The target is acyl carrier protein.

Target sequence: MASGPITSWEVPGRVTQLCRQYSDAPPLTLEGIKDRVLYVLKLYDKIDPEKLSVNSHFMKDLGLDSLDQVEIIMAMEDEFGFEIPDIDAEKLMCPQEIVDYIADKKDVYE

Starting minibinder: SLSAADQAELLRMLDDNDAFINREYLRKHPRRARTFKRWLRWTRTKFQKLSYEELIARDFPGLASSSSIRRELRERAEAFIRRNQ

Modelled complex:
């Protein structure tokens, strides 16, 4: 009888209601990660939004350098709330690779 | 490709840039300093792992010599820290 838990455990005015807002939000998904990665990149002033796609190579397609790559990685760390070690970070050359890395680290399957 | 002596000198120049950032900017511009210091660590690792040709192709396009890389490191540090100043 799964239909009862939603109505039976929702108690107005509790910390559970605040947590329920976060637990009622969709789980983190691959599409959600992708949208957030692209959002952060669109804020980067040296990226032409018309050239930006999930497979745009930072250097070859977007004309960025390795210092830009470091800045982008640090912006992603801020967005997703965890640190990316340098050995991993230097390998992330396009938005899709960042998405896959974050998905792996956050155990996102879908 | 770089000789062991040239590699050692370039690694020392990366240390000099790290010390420069610590003295001049770390307290006043912690995020910019942290970003540049992180980039210095990446660059140090690349000098230890990659051939000269690979390093030029990836991080210093248009440069033809190790002396150009030395100048680029100092210029990049100064420009990055002064960025939007």
């Amino acid at each position: 009888m799964a239909s009862g838990p939603i109505t039976s455990w929702e108690v107005p005015g509790r910390v559970t209601q605040l947590c329920r807002q976060y637990s009622d939000a969709p789980p983190l998904t691959l599409e959600g990660i992708k949208d957030r990665v692209l959002y952060v990149l669109k804020l980067y002033d040296k990226i032409d939004p018309e050239k930006l796609s999930v497979n745009s190579h930072f250097m070859k397609d977007l004309g960025l350098d390795s210092l830009d790559q470091v800045e982008i990685i640090m912006a992603m760390e801020d967005e997703f709330g965890f640190e990316i070690p340098d050995i991993d970070a230097e390998k992330l050359m396009c938005p899709q690779e960042i998405v896959d890395y974050i998905a792996d680290k956050k155990d996102v399957y879908e | 490709s770089l000789s062991a002596a040239d590699q050692a000198e370039l690694l020392r120049m990366l240390d000099d840039n790290d010390a420069f950032i610590n003295r001049e900017y770390l307290r006043k511009h912690p995020r910019r300093a942290r970003t540049f210091k992180r980039w210095l660590r990446w660059t140090r690792t690349k000098f230890q792992k990659l051939s000269y040709e690979e390093l030029i192709a990836r991080d210093f396009p248009g440069l033809a010599s190790s002396s150009s890389i030395r100048r680029e490191l100092r210029e990049r540090a100064e420009a990055f820290i002064r960025r939007n100043q």

None of these binders was made or tested, so every structure and binding effect here is a prediction.

## Step 1: W39L

With W39L, predicted affinity falls. In the starting design, W39 on the binder's second helix lies against the target's S66, L67 and V70 and hydrogen bonds to S66. Leucine is smaller and cannot make that bond, which may explain the loss, though the variant cannot be reliably placed on the target.

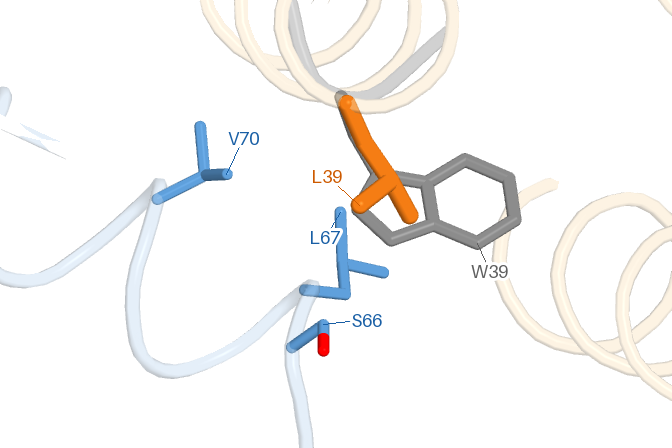
W39L beside target S66, L67 and V70, with the old side chain gray, the new one orange and target residues blue. The close-ups each come from a single predicted structure, whose polar contacts are dashed; only those that persist from model to model count as bonds in the text.

## Step 2: R38N+W42M

R38N+W42M is expected to reduce affinity sharply. Both positions are on helix 2. R38 forms salt bridges with target E77 and D86, hydrogen bonds to the I84 backbone and touches V70 and M74. Binder W42 covers target Q69, V70, D86, A89 and E90 and hydrogen bonds to D86.

The new binding geometry is uncertain. Short, neutral asparagine cannot form those salt bridges, but either replacement could contribute.

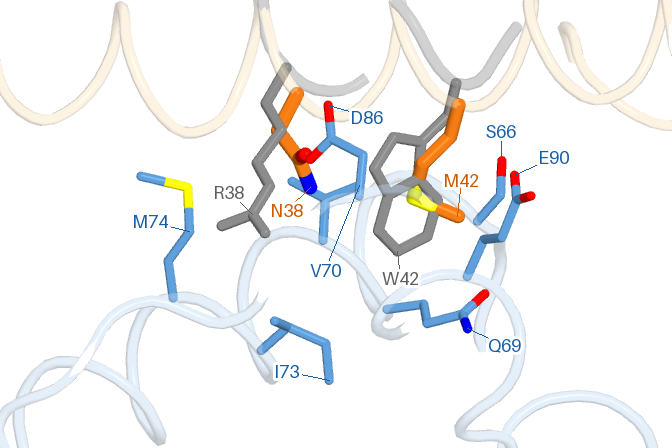
R38N+W42M overlaid on the earlier pose, near target V70, M74, D86 and E90.

## Step 3: T35V+W42M+K46R

Predicted affinity rises steeply with T35V+W42M+K46R, all on helix 2, and this becomes the incumbent, the design that later replacements build on. V35 keeps threonine's contacts with target E71 and M74 and adds V70. Trading a hydroxyl for a methyl plausibly suits this largely nonpolar patch.

M42 retains most of tryptophan's contacts, losing target Q69 and the hydrogen bond to D86. Binder position 46 only grazes target S66 and E90, before and after. No single replacement can take the credit.

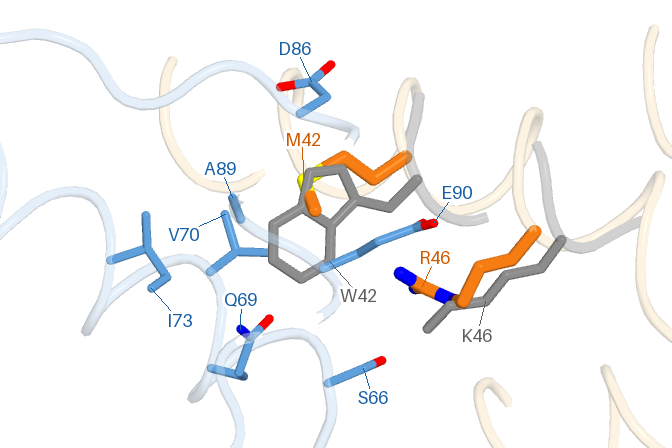
W42M+K46R near target S66, V70, D86, A89 and E90.

## Step 4: V35H+R83H

V35H+R83H is predicted to be strongly deleterious. The larger, more polar H35 still meets target E71 and M74 but loses V70. In a binder loop, R83 forms a salt bridge with target E71 and touches the like-charged target K46, while H83 makes no lasting contact. Both the lost packing and the lost salt bridge could matter.

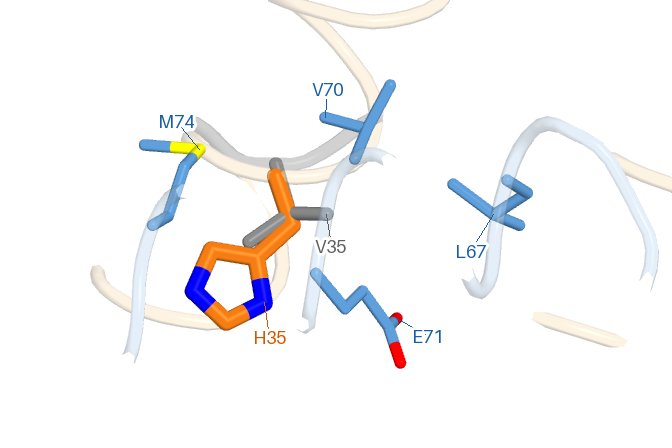
V35H among target L67, V70, E71 and M74.

## Step 5: H29E+M42W+K49L

H29E+M42W+K49L leaves predicted affinity about the same, so the incumbent stays. Tryptophan regains target Q69 and the hydrogen bond to D86. Binder loop position 29 has no stable contact either way, and K49L on helix 2 removes a glancing touch with target E90. Position 42 seems to accept either methionine or tryptophan.

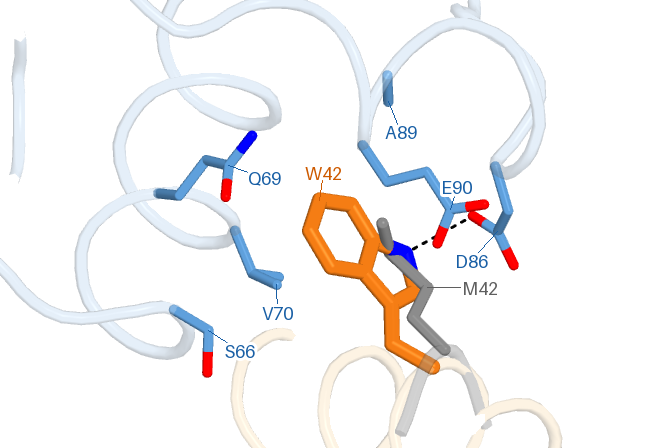
M42W near target Q69, V70, D86, A89 and E90.

## Step 6: M42L+F80W

The predicted effect of M42L+F80W is negative. L42 keeps target D86 but loses V70, A89 and E90, perhaps because it reaches less far than methionine or tryptophan. On helix 4, F80 touches target L67 and E71, whereas the bulkier W80 meets only L67. A new contact between binder R76 and target D65 does not compensate.

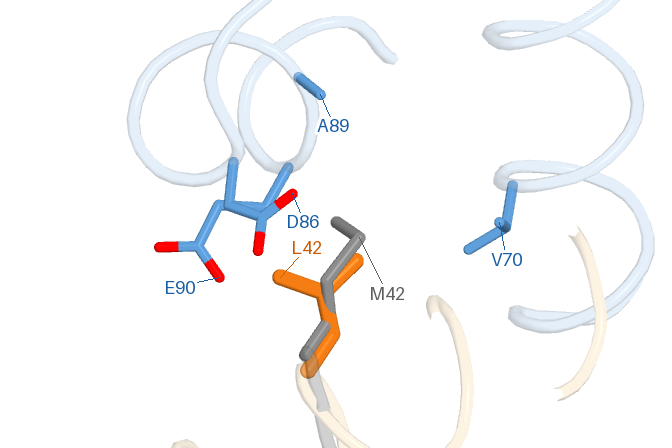
M42L beside target V70, D86, A89 and E90.

## Step 7: W39F

On its own, W39F is expected to reduce affinity. Phenylalanine still rests against target S66, L67 and V70, but it lacks the indole NH that donates a hydrogen bond to S66. The missing bond or the smaller ring probably accounts for the cost.

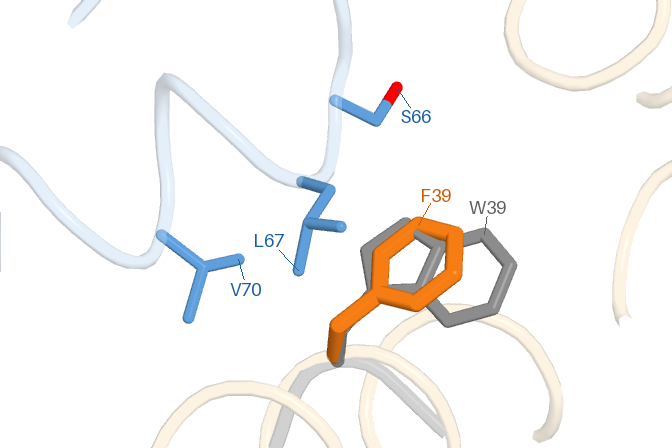
W39F against target S66, L67 and V70.

## Step 8: V35W+R38Y+W39F

Predicted affinity falls a long way with V35W+R38Y+W39F, and no dependable binding geometry emerges. Tryptophan may crowd valine's place beside target V70, E71 and M74. Tyrosine lacks the charge to pair with target E77 and D86, and phenylalanine cannot hydrogen bond to S66. These possible costs cannot be separated.

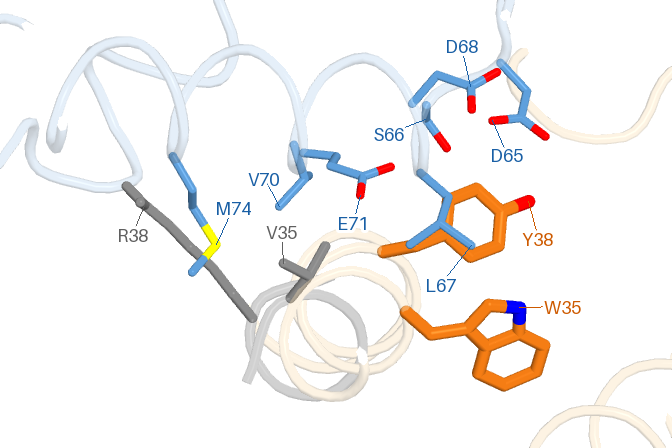
V35W+R38Y overlaid on the earlier pose, near target L67, V70, E71 and M74.

## Step 9: R32H

R32H is predicted to be deleterious. From helix 2, the incumbent's R32 forms a salt bridge with target E71. Histidine, shorter and mostly uncharged, makes no persistent contact, and binder V35 also loses target V70. The position appears to call for length and positive charge.

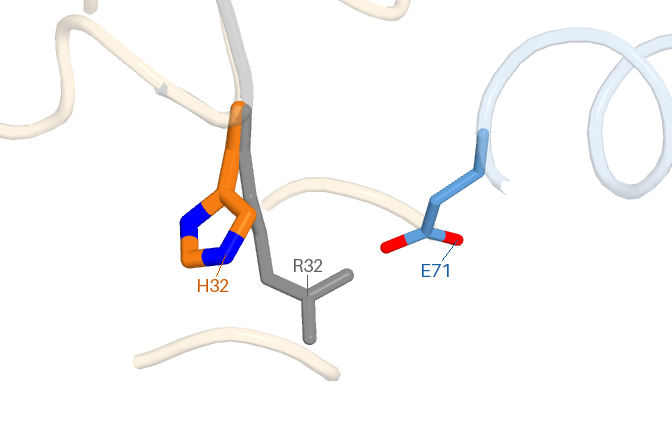
R32H beside target E71.

## Step 10: F80A

F80A has a negative predicted effect. Removing the ring eliminates this position's contacts with target L67 and E71, and binder V35 again loses target V70. Helix 4 may therefore both cover target surface and help seat helix 2.

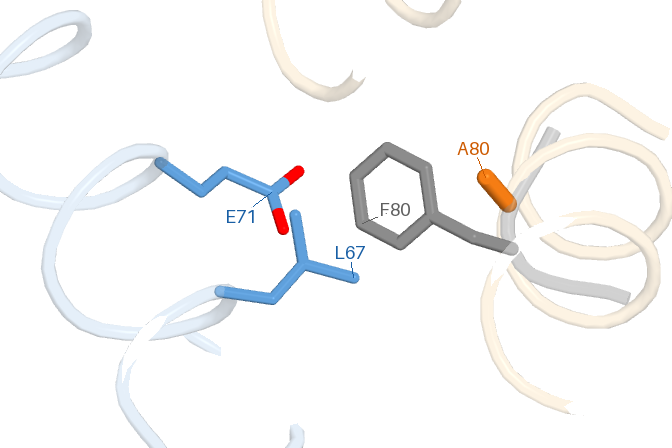
F80A beside target L67 and E71.

## Step 11: F47L

F47L is expected to enhance affinity and joins the incumbent. Position 47 is on helix 2, but neither phenylalanine nor the smaller leucine consistently touches the target. The contacts do not explain the gain.

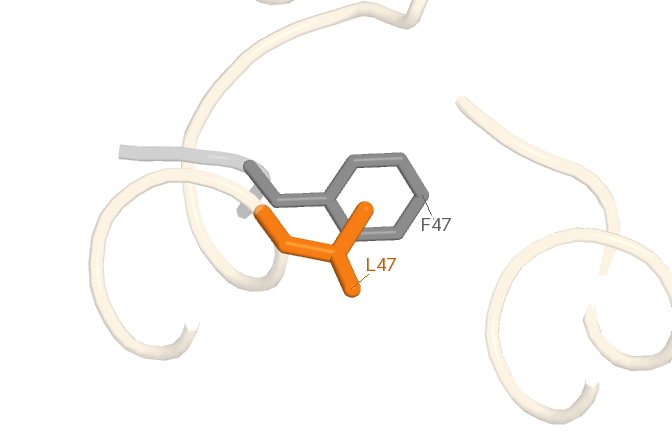
F47L, with no target residue near enough to show.

## Step 12: V35I+W39F

V35I+W39F is predicted to be roughly neutral and is not kept. I35 holds target E71 and M74, while F39 touches target S66 and L67 without the hydrogen bond. Binder positions 35, 39 and 42 all lose target V70. Isoleucine, or the L47 now present, might offset the cost of W39F, but the contacts do not show how.

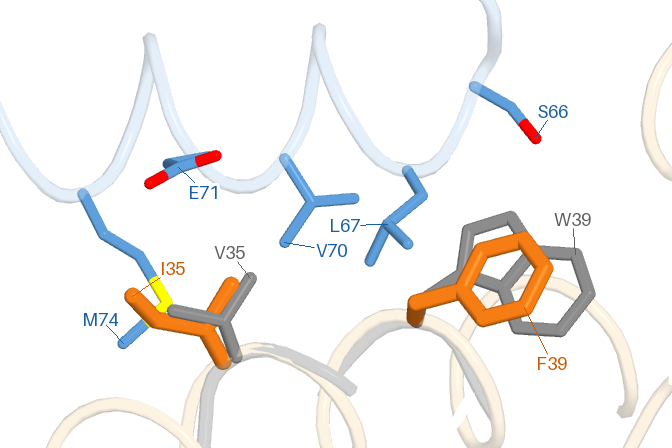
V35I+W39F with target S66, L67, V70, E71 and M74.

## Step 13: R32L

With R32L, predicted affinity falls sharply. The salt bridge to target E71 disappears, and leucine finds no stable partner. Elsewhere, binder V35 loses target V70 and binder F80 loses target L67, while binder R83 moves away from the charge of target K46 and touches D45. Together with R32H, this suggests that the salt bridge helps hold neighboring contacts in place.

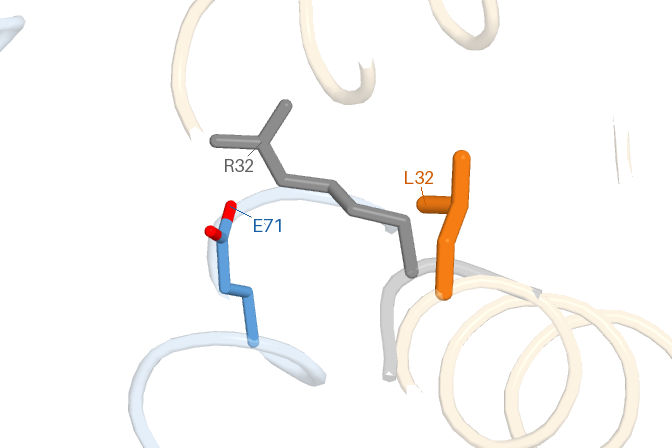
R32L beside target E71.

## Step 14: F80Q

F80Q is expected to reduce affinity. Glutamine gains a hydrogen bond to target E71 but gives up the ring's packing against L67 and E71, and binder V35 loses target V70. One polar bond is apparently a poor trade for a well-fitting nonpolar ring.

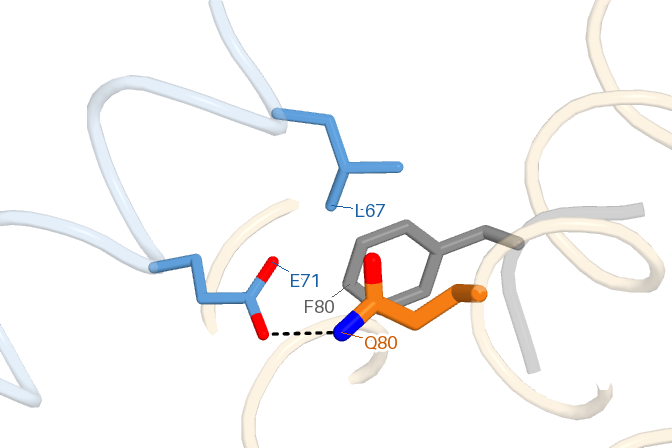
F80Q next to target L67 and E71.

## Step 15: Q7K+L55V

Q7K+L55V is predicted to be beneficial, and both replacements carry forward. Position 7 on helix 1 and position 55 on helix 3 make no sustained target contact, before or after. Extra positive charge might suit this acidic surface from a distance, but the contacts offer no explanation and neither replacement is tried alone.

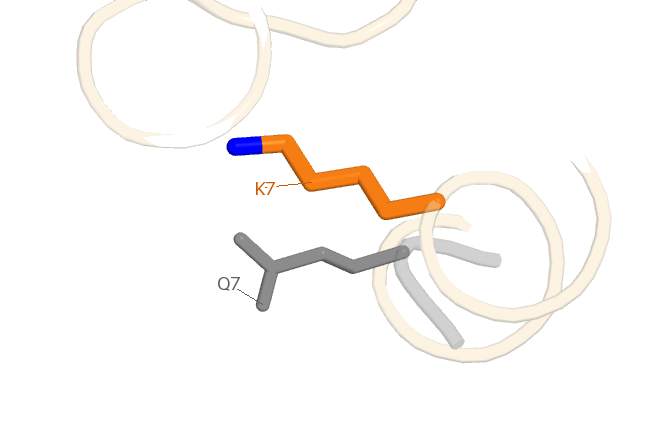
Q7K, with no target residue close enough to appear.

## Step 16: N22D+F36Y+W39F

Predicted affinity is essentially unchanged by N22D+F36Y+W39F, so the incumbent stands. Position 22 on helix 1 stays out of regular contact, and Y36 on helix 2 meets target L67 as phenylalanine does. F39 keeps its packing but loses the hydrogen bond to target S66. Binder R58 gains a backbone hydrogen bond with that serine, which may compensate.

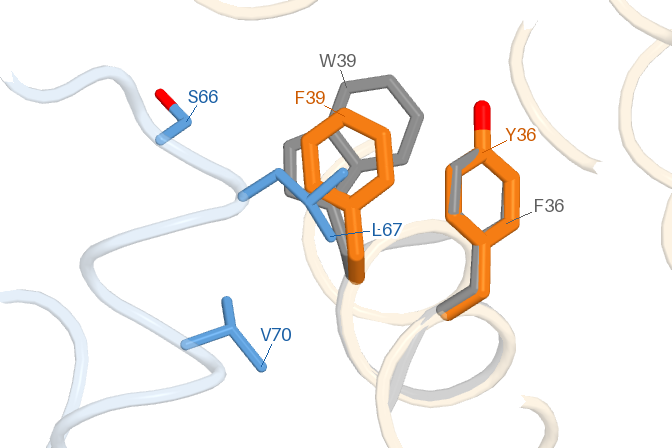
F36Y+W39F beside target S66, L67 and V70.

## What the target wants

The highest-ranked design carries Q7K+T35V+W42M+K46R+F47L+L55V. Its interface is modelled with confidence, and its predicted affinity is far above that of the start.

Final sequence: SLSAADKAELLRMLDDNDAFINREYLRKHPRRARVFKRWLRMTRTRLQKLSYEEVIARDFPGLASSSSIRRELRERAEAFIRRNQ

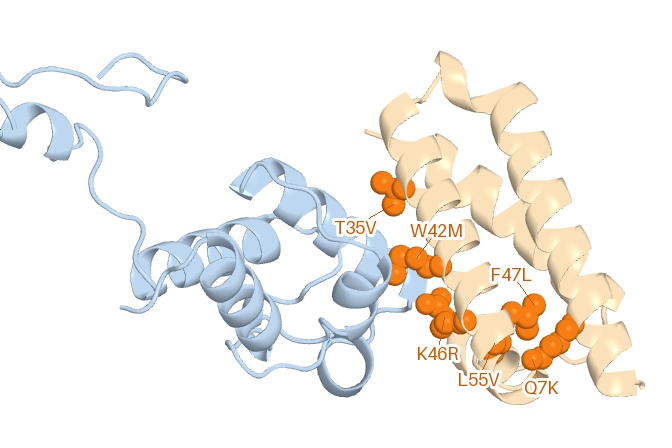
The final complex, with the target pale blue, the binder pale orange and side chains that differ from the start as orange spheres.

The predictions favor a helix that covers the target's nonpolar L67, V70 and M74 while pairing arginines with the surrounding acids. Binder R32 pairs with target E71 and has the most direct support, while binder R38 bridges target E77 and D86. Binder R31, R41 and R83 add salt bridges to target D78, D86 and E71, though their individual value is untested.

For packing, the predictions favor valine or perhaps isoleucine at binder position 35, methionine or tryptophan at 42, and phenylalanine at 80. Position 39 prefers tryptophan with its hydrogen bond to target S66, although phenylalanine is tolerated in some combinations. Positions outside the interface are also worth varying.

The predictions argue against removing R32, placing leucine at 39 or giving up the ring at 80. On the evidence of combined replacements only, they also disfavor bulky rings at 35, neutral residues at 38, leucine at 42, tryptophan at 80 and histidine at 83.